Designing a nanobody against a MarR family regulator

A glutamine on one of the target's helices offers hydrogen bonds to the starting nanobody, with nonpolar side chains and charged residues nearby. The target is a MarR family winged helix-turn-helix transcriptional regulator from Kiloniella. All structures and binding effects here are computed predictions, not measurements.

Target sequence: MPLNPTDVTSCTCAGLRKATRLISQNYDATLKPSGLKATQYTLLATVHKTGALPMKQLASVLGMDRTTLTRNLKPVIHKGFIQNETDTDQRIRLVRITKEGTRALHEATPLWQVAQNRAIEVLGQKNWNSLMLVIDKISSEEE

Starting binder: QVQLQESGGGLVQPGGSLRLSCAASGTLRRLKLAGWYRQAPGKERELVASITSRGVTHYAESVEGRFTISRDNVKNTLYLQMNSLKPEDTAMYYCRDDLTDSWGQGTQVTVSS

A model of the two together, with the target as the first chain:
């Protein structure tokens, strides 16, 4: 049977990319007074919560490949919010948040909370809960 | 509220083995990053091993090759297999993850002849 063009509009990949784009635009707009993009806020918040991590583990936690993580780290390292440390005895680079990064994260958090509350309000609490479980499943999928 | 319960500690002779378990309850969310930490008397708590939800591990140099961290995403349970135990591994062992904001009571591991 020939493919129906409307089958493409139900594409999981395309739908997730569109939703990510639209949500990111809203978070970035709300975060603008902080000087952080949503991805930068998430990066700081993640490292703040986990403590210092090897690059490979941080990439895994964020769902990024190494190249993408390196690119995302550059602006926040330049701003002095994140530092890479190499432990010569460990042969591993550790990514850690700085004191300046922690301050920037805390100053941005009220703005992030506004964006978060708006997103939950738009989706509704039940749908948001279901979305988080779906994201967890995707994030844990092997291969 | 997410709760973590450590178990599996005990007294063991040098060269012996123990398997620690950490069960998470109070959530359906899956752990993104989980780890085992230890604290010997008079010392600061230190990371022993960590693992991401996709299985990427990291080990402290002092335990690499002897300890293996693993997880069961269905049970939301974290494990630490400890082989070739040494007296310097004696400590209180704690688990921690990205869903909790406090330390539990831990499980004692004592390695002595």
């Amino acid at each position: 049977m020939p493919l129906n063009p409307t089958d493409v509009t139900s594409c999981t990949c395309a739908g997730l990319r569109k939703a990510t784009r639209l949500i990111s635009q809203n978070y970035d707009a709300t975060l603008k007074p902080s000087g952080l993009k949503a991805t930068q806020y998430t990066l700081l918040a993640t490292v703040h919560k986990t403590g210092a991590l090897p690059m490979k583990q941080l990439a895994s936690v964020l769902g990024m490949d190494r190249t993408t993580l390196t690119r995302n780290l550059k602006p926040v390292i330049h701003k002095g919010f994140i530092q890479n440390e190499t432990d010569t005895d460990q042969r591993i680079r550790l990514v850690r948040i700085t004191k300046e990064g922690t301050r920037a994260l805390h100053e941005a958090t009220p703005l992030w909370q506004v964006a978060q509350n708006r997103a939950i309000e738009v989706l509704g609490q039940k749908n948001w809960n279901s979305l988080m479980l779906v994201i967890d499943k995707i994030s844990s999928e092997e291969e | 509220q997410v709760q973590l319960q450590e178990s599996g500690g005990g007294l063991v002779q040098p060269g012996g083995s123990l398997r620690l378990s950490c069960a998470a309850s109070g959530t359906l969310r899956r752990l993104k990053l989980a780890g085992w930490y230890r604290q010997a008397p008079g010392k600061e708590r230190e990371l022993v091993a960590s693992i991401t939800s996709r299985g990427v591990t990291h080990y402290a140099e002092s335990v690499e090759g002897r300890f293996t961290i693993s997880r069961d995403n269905v049970k939301n349970t974290l494990y630490l297999q400890m082989n070739s135990l040494k007296p310097e591994d004696t400590a209180m062992y704690y688990c921690r993850d990205d869903l909790t904001d406090s330390w539990g009571q831990g499980t004692q591991v004592t390695v002595s002849s």

Numbering runs sequentially along each chain, not by an antibody scheme. At the outset, the binder's CDR2 lies against that glutamine, target Q57, while CDR1 reaches target M132, L133 and D136. Each candidate changes the binder and is compared with the parent sequence, the best design so far.

Is R54K a gain-of-affinity substitution? Yes, predicted affinity improves. In CDR2, the arginine hydrogen-bonds to the backbone of target I138, S139 and E141. Lysine instead forms a salt bridge with target E142. Elsewhere, binder R30 reaches target S140 and binder Y59 bonds to target Q90, while binder R29 loses its salt bridge to target D136. The benefit may therefore come from a wider adjustment as well as the new charge pair. R54K is carried forward.

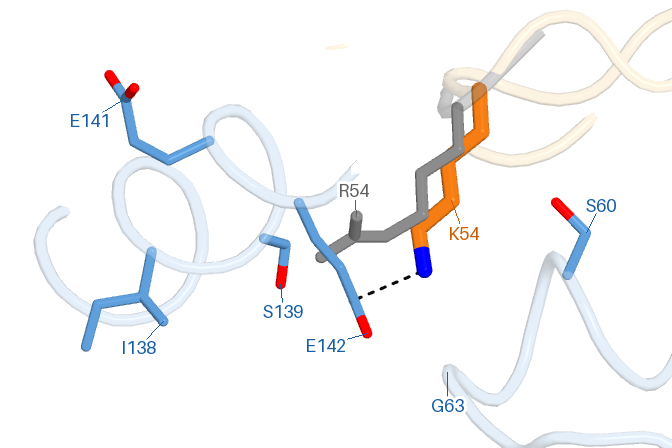
R54K with the old side chain in gray, the new one in orange, and target residues including S139, E141 and E142 in blue. Each close-up shows one of several predicted models, with close polar atoms joined by dashes; the text follows the consensus of the predictions, so the two can differ.

Say we engineer T52V into the binder: gain, loss, or no real change in binding? A large predicted loss, with no reliable placement on the target. This CDR2 threonine rests against target Q57 and S60 and hydrogen-bonds to S60. Valine has a similar shape but no hydroxyl, which suggests that the bond matters.

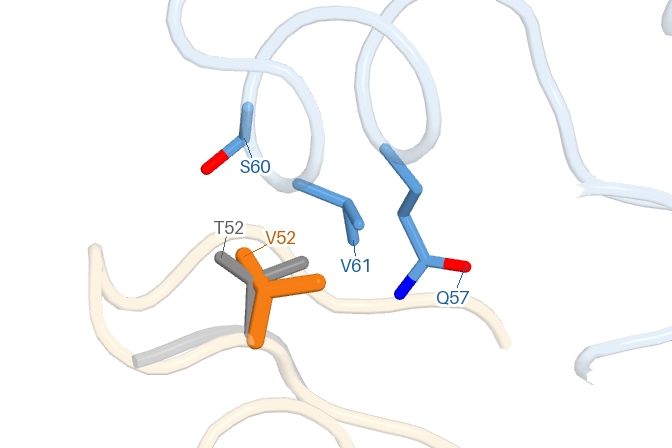
T52V beside target Q57, S60 and V61.

Is it correct to say that the L33W variant outperforms the parent sequence? Incorrect; it is predicted to underperform badly. The CDR1 leucine touches target T50, whereas the tryptophan variant finds no convincing binding position. Its large ring may not fit here.

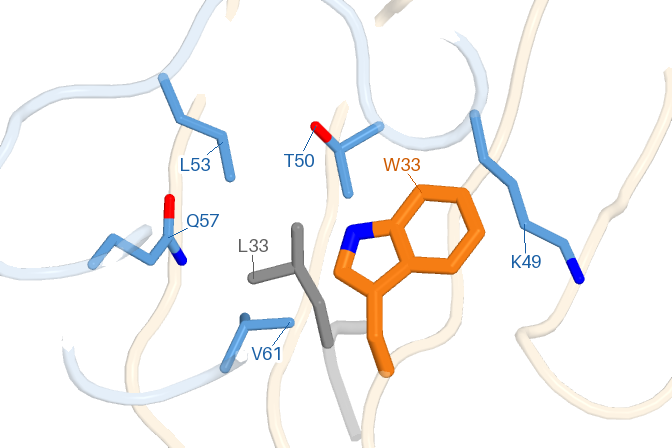
L33W among target K49, T50, L53, Q57 and V61.

How does H58Y alter the interaction between binder and target? The modelled interaction is enhanced. Histidine at this CDR2 position contacts target P54. Tyrosine keeps that contact, extends to target Q90 and I92, and hydrogen-bonds to target D87. Its longer reach and hydroxyl plausibly explain the gain, although binder L99 loses contact with target T50. H58Y joins the parent sequence.

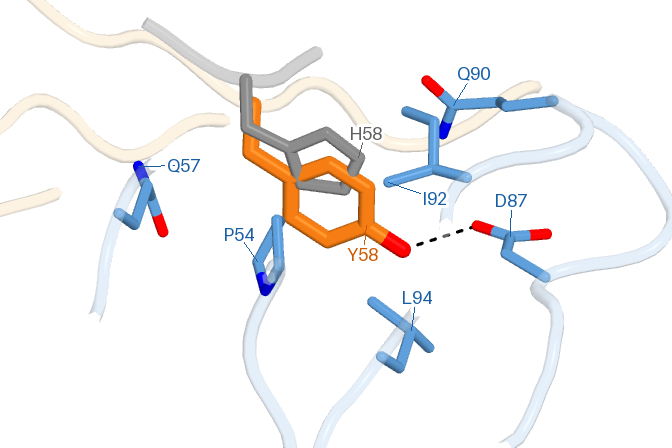
H58Y near target P54, D87, Q90 and I92.

Tighter or looser binding after K32L, Y58H and D98I together? Tighter, by prediction. In CDR3, D98 only grazes target K49, while isoleucine settles against both K49 and T50, perhaps using their nonpolar portions. In CDR1, leucine 32 keeps the lysine's faint contact with target V61 but not with D136. Restoring histidine 58 gives up the tyrosine's extra contacts, and binder L33 leaves target T50. No single change can take the credit, and all three are carried forward.

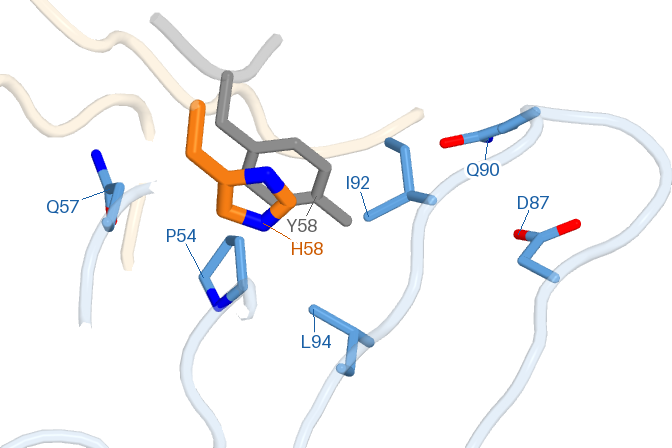
Y58H near target P54, D87, Q90 and I92.

Does L33S raise affinity? No, it sharply reduces predicted affinity, and no dependable complex emerges. In the current parent sequence, L33 lies against target V61. Small, polar serine probably cannot replace that hydrophobic contact.

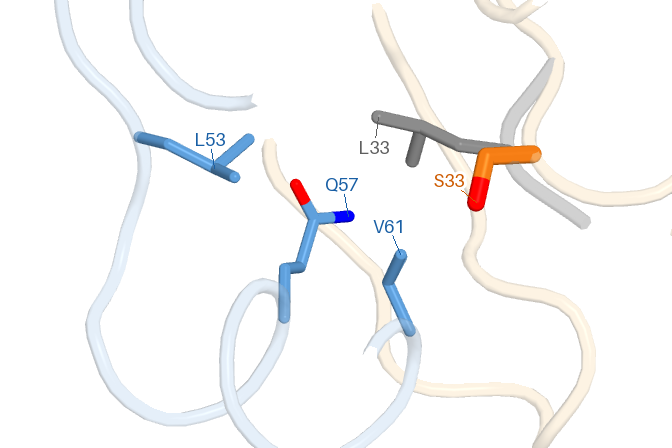
L33S laid onto the parent's pose, beside target L53, Q57 and V61.

Say we introduce L28I: gain, loss, or no real change? No real change in predicted binding. Both isomers contact target L133 from CDR1, so this spot seems to tolerate either shape. Nearby, binder R29 regains its salt bridge to target D136 but leaves L133. The parent sequence keeps leucine.

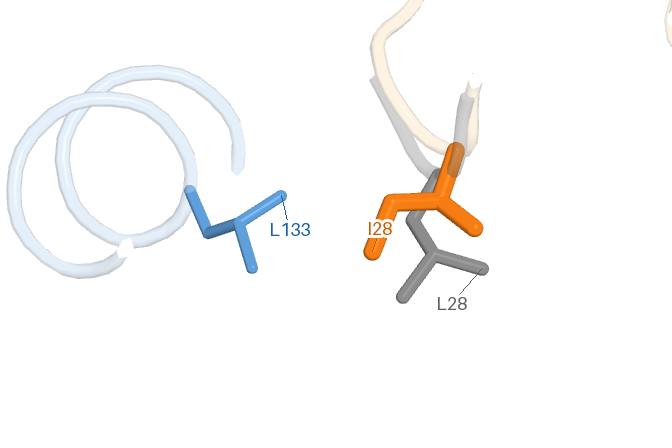
L28I beside target L133.

Does a candidate carrying L28Y, R30E and T52D outperform the parent sequence? No, it is predicted to underperform by a wide margin and has no trustworthy pose. In the parent, binder L28 meets target L133, and binder T52 bonds to target S60. Binder R30 lies along target D136 and S140 and forms a salt bridge with E143. Glutamate could be repelled by that acidic patch, but the other two changes may also contribute.

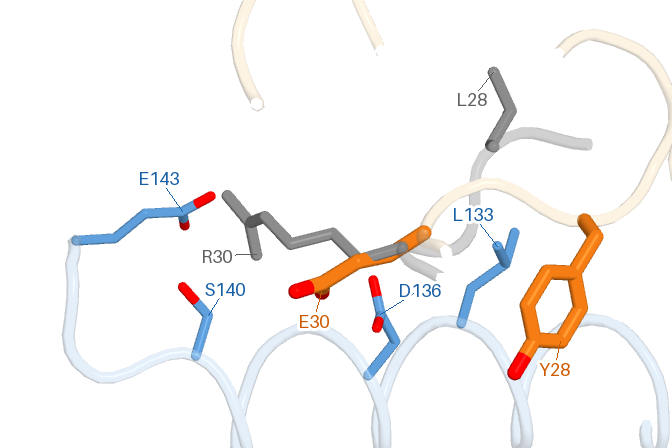
R30E and L28Y laid onto the parent's pose, near target L133, D136, S140 and E143.

What does R96M do to the interaction? It leaves the predicted strength essentially unaltered. The CDR3 arginine hydrogen-bonds to the backbone of target K49, while methionine makes no lasting contact. Binder L99 and D101 now reach K49, the latter through a salt bridge, which may compensate. The parent sequence retains R96.

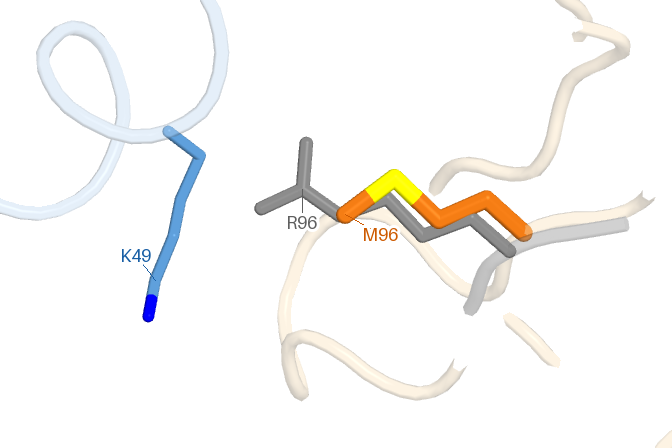
R96M beside target K49.

Tighter or looser after R29L, S50E and K54R? Much looser in the prediction, with no well-defined complex. The parent's R29 spans target M132, L133 and D136, its S50 hydrogen-bonds to target Q57, and its K54 only brushes target S60, S139 and E142. The starting design accommodates arginine 54, so suspicion falls more on losing R29 or crowding Q57 with glutamate, though neither is tested alone.

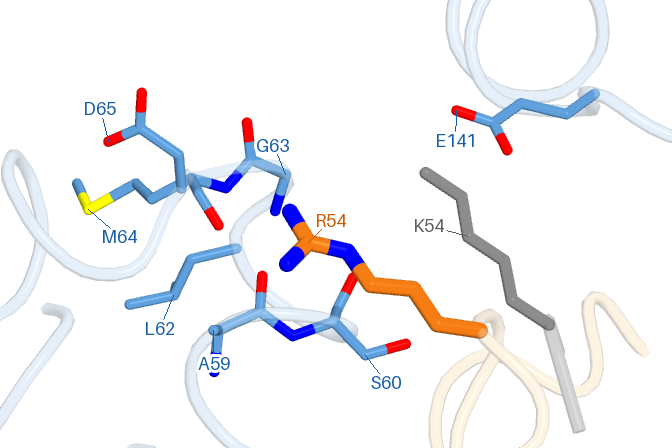
K54R laid onto the parent's pose, near target S60, G63, D65 and E141.

Is L33P an affinity-raising change? No, predicted affinity falls steeply, and the binder cannot be placed with confidence. Proline has less reach than the leucine that meets target V61, and it may also distort the binder's backbone.

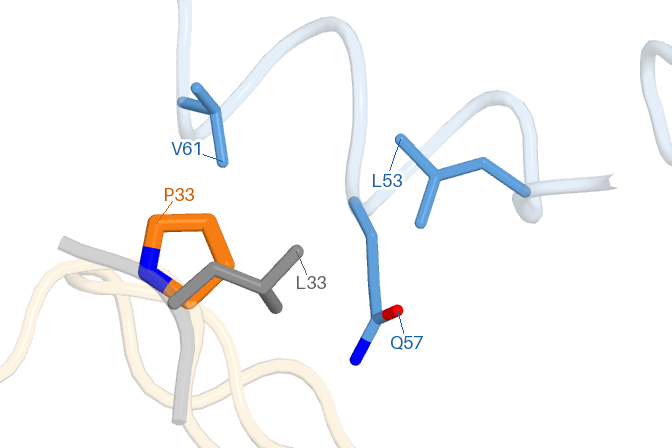
L33P laid onto the parent's pose, beside target L53, Q57 and V61.

Suppose we combine R29Y, R30Y and I98L: gain, loss, or no real change? A large computed loss. Tyrosine 29 holds none of the arginine's target contacts, and tyrosine 30 only skims target D136 and S140, without the salt bridge to E143. Leucine 98 sits more loosely against target K49 and T50, and binder R96 loses its backbone bond. Removing positive charge opposite an acidic helix is a plausible cause, but the effects cannot be separated.

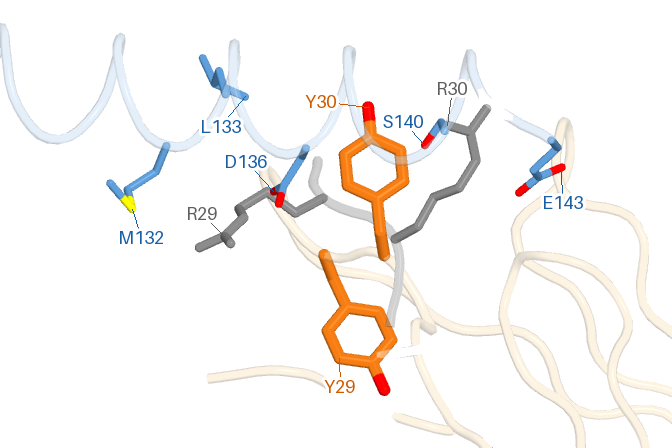
R30Y and R29Y near target M132, L133, D136, S140 and E143.

Is it correct that R96Y outperforms the parent sequence? Incorrect; its predicted binding is far weaker. Tyrosine loses the bond to the backbone of target K49 and makes no persistent contact. Methionine loses that bond harmlessly, so the bond alone cannot explain this result. Here binder I98 also leaves K49 and no compensating salt bridge appears, suggesting that the ring unsettles CDR3.

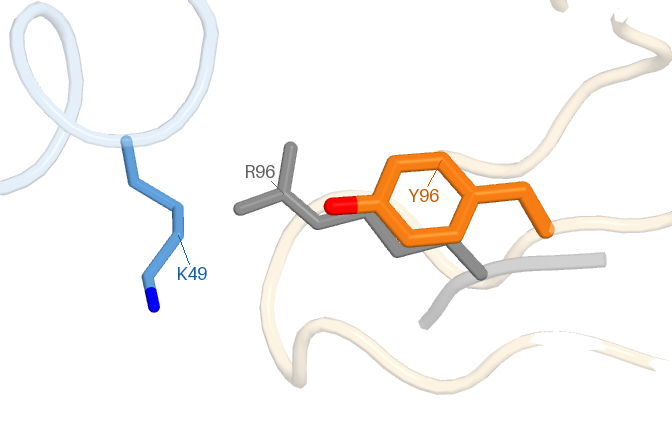
R96Y beside target K49.

How does L33Y affect the interaction? The modelled interaction is diminished. Tyrosine keeps the contact with target V61, adds T50, L53 and Q57, and hydrogen-bonds to Q57. However, binder R96 and I98 lose their hold on target K49, and binder R29 leaves target L133. A richer local fit seems to come at the expense of other parts of the interface.

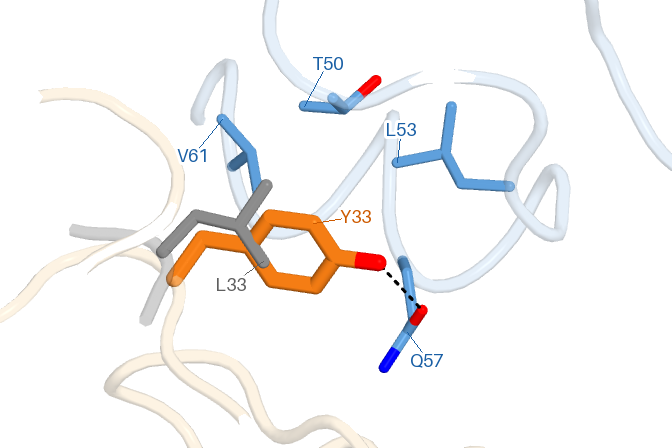
L33Y among target T50, L53, Q57 and V61.

Tighter or looser binding after L33I? Looser, according to the prediction. Isoleucine still touches target V61, but binder R96 and I98 again lose target K49, even as binder L99 gains it. Branching closer to the backbone may shift the neighboring CDR3.

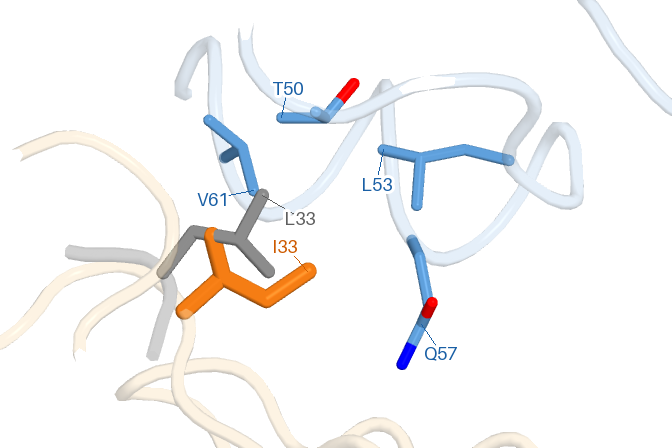
L33I among target T50, L53, Q57 and V61.

The best design overall carries K32L, R54K and D98I, with position 58 back at histidine. It is predicted to bind far better than the start, and its interface is modelled with confidence.

Final binder: QVQLQESGGGLVQPGGSLRLSCAASGTLRRLLLAGWYRQAPGKERELVASITSKGVTHYAESVEGRFTISRDNVKNTLYLQMNSLKPEDTAMYYCRDILTDSWGQGTQVTVSS

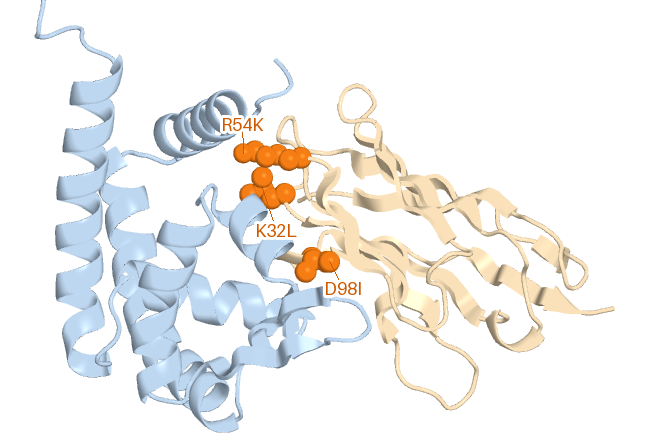
The final complex, with the target in pale blue, the binder in pale orange, and side chains that differ from the start as orange spheres.

For this target, the predictions favor small hydroxyl-bearing residues in CDR2, with binder S50 bonding to target Q57, T52 bonding to target S60, and V56 lying alongside. They favor leucine at binder position 33, against target V61, over every replacement tried. In CDR1, the favored designs keep R29 and R30 facing target D136 and E143, with leucine or isoleucine at 28 against target L133.

Lysine is preferred at binder position 54. Position 58 can cover target P54 with histidine or tyrosine, and tyrosine is better in the only isolated comparison. Near target K49 and T50, the predictions support binder I98, as part of a combined change, and arginine or methionine at 96. They argue against removing the hydroxyl at 52, placing tyrosine at 96, or combining changes that strip positive charge from 29 and 30.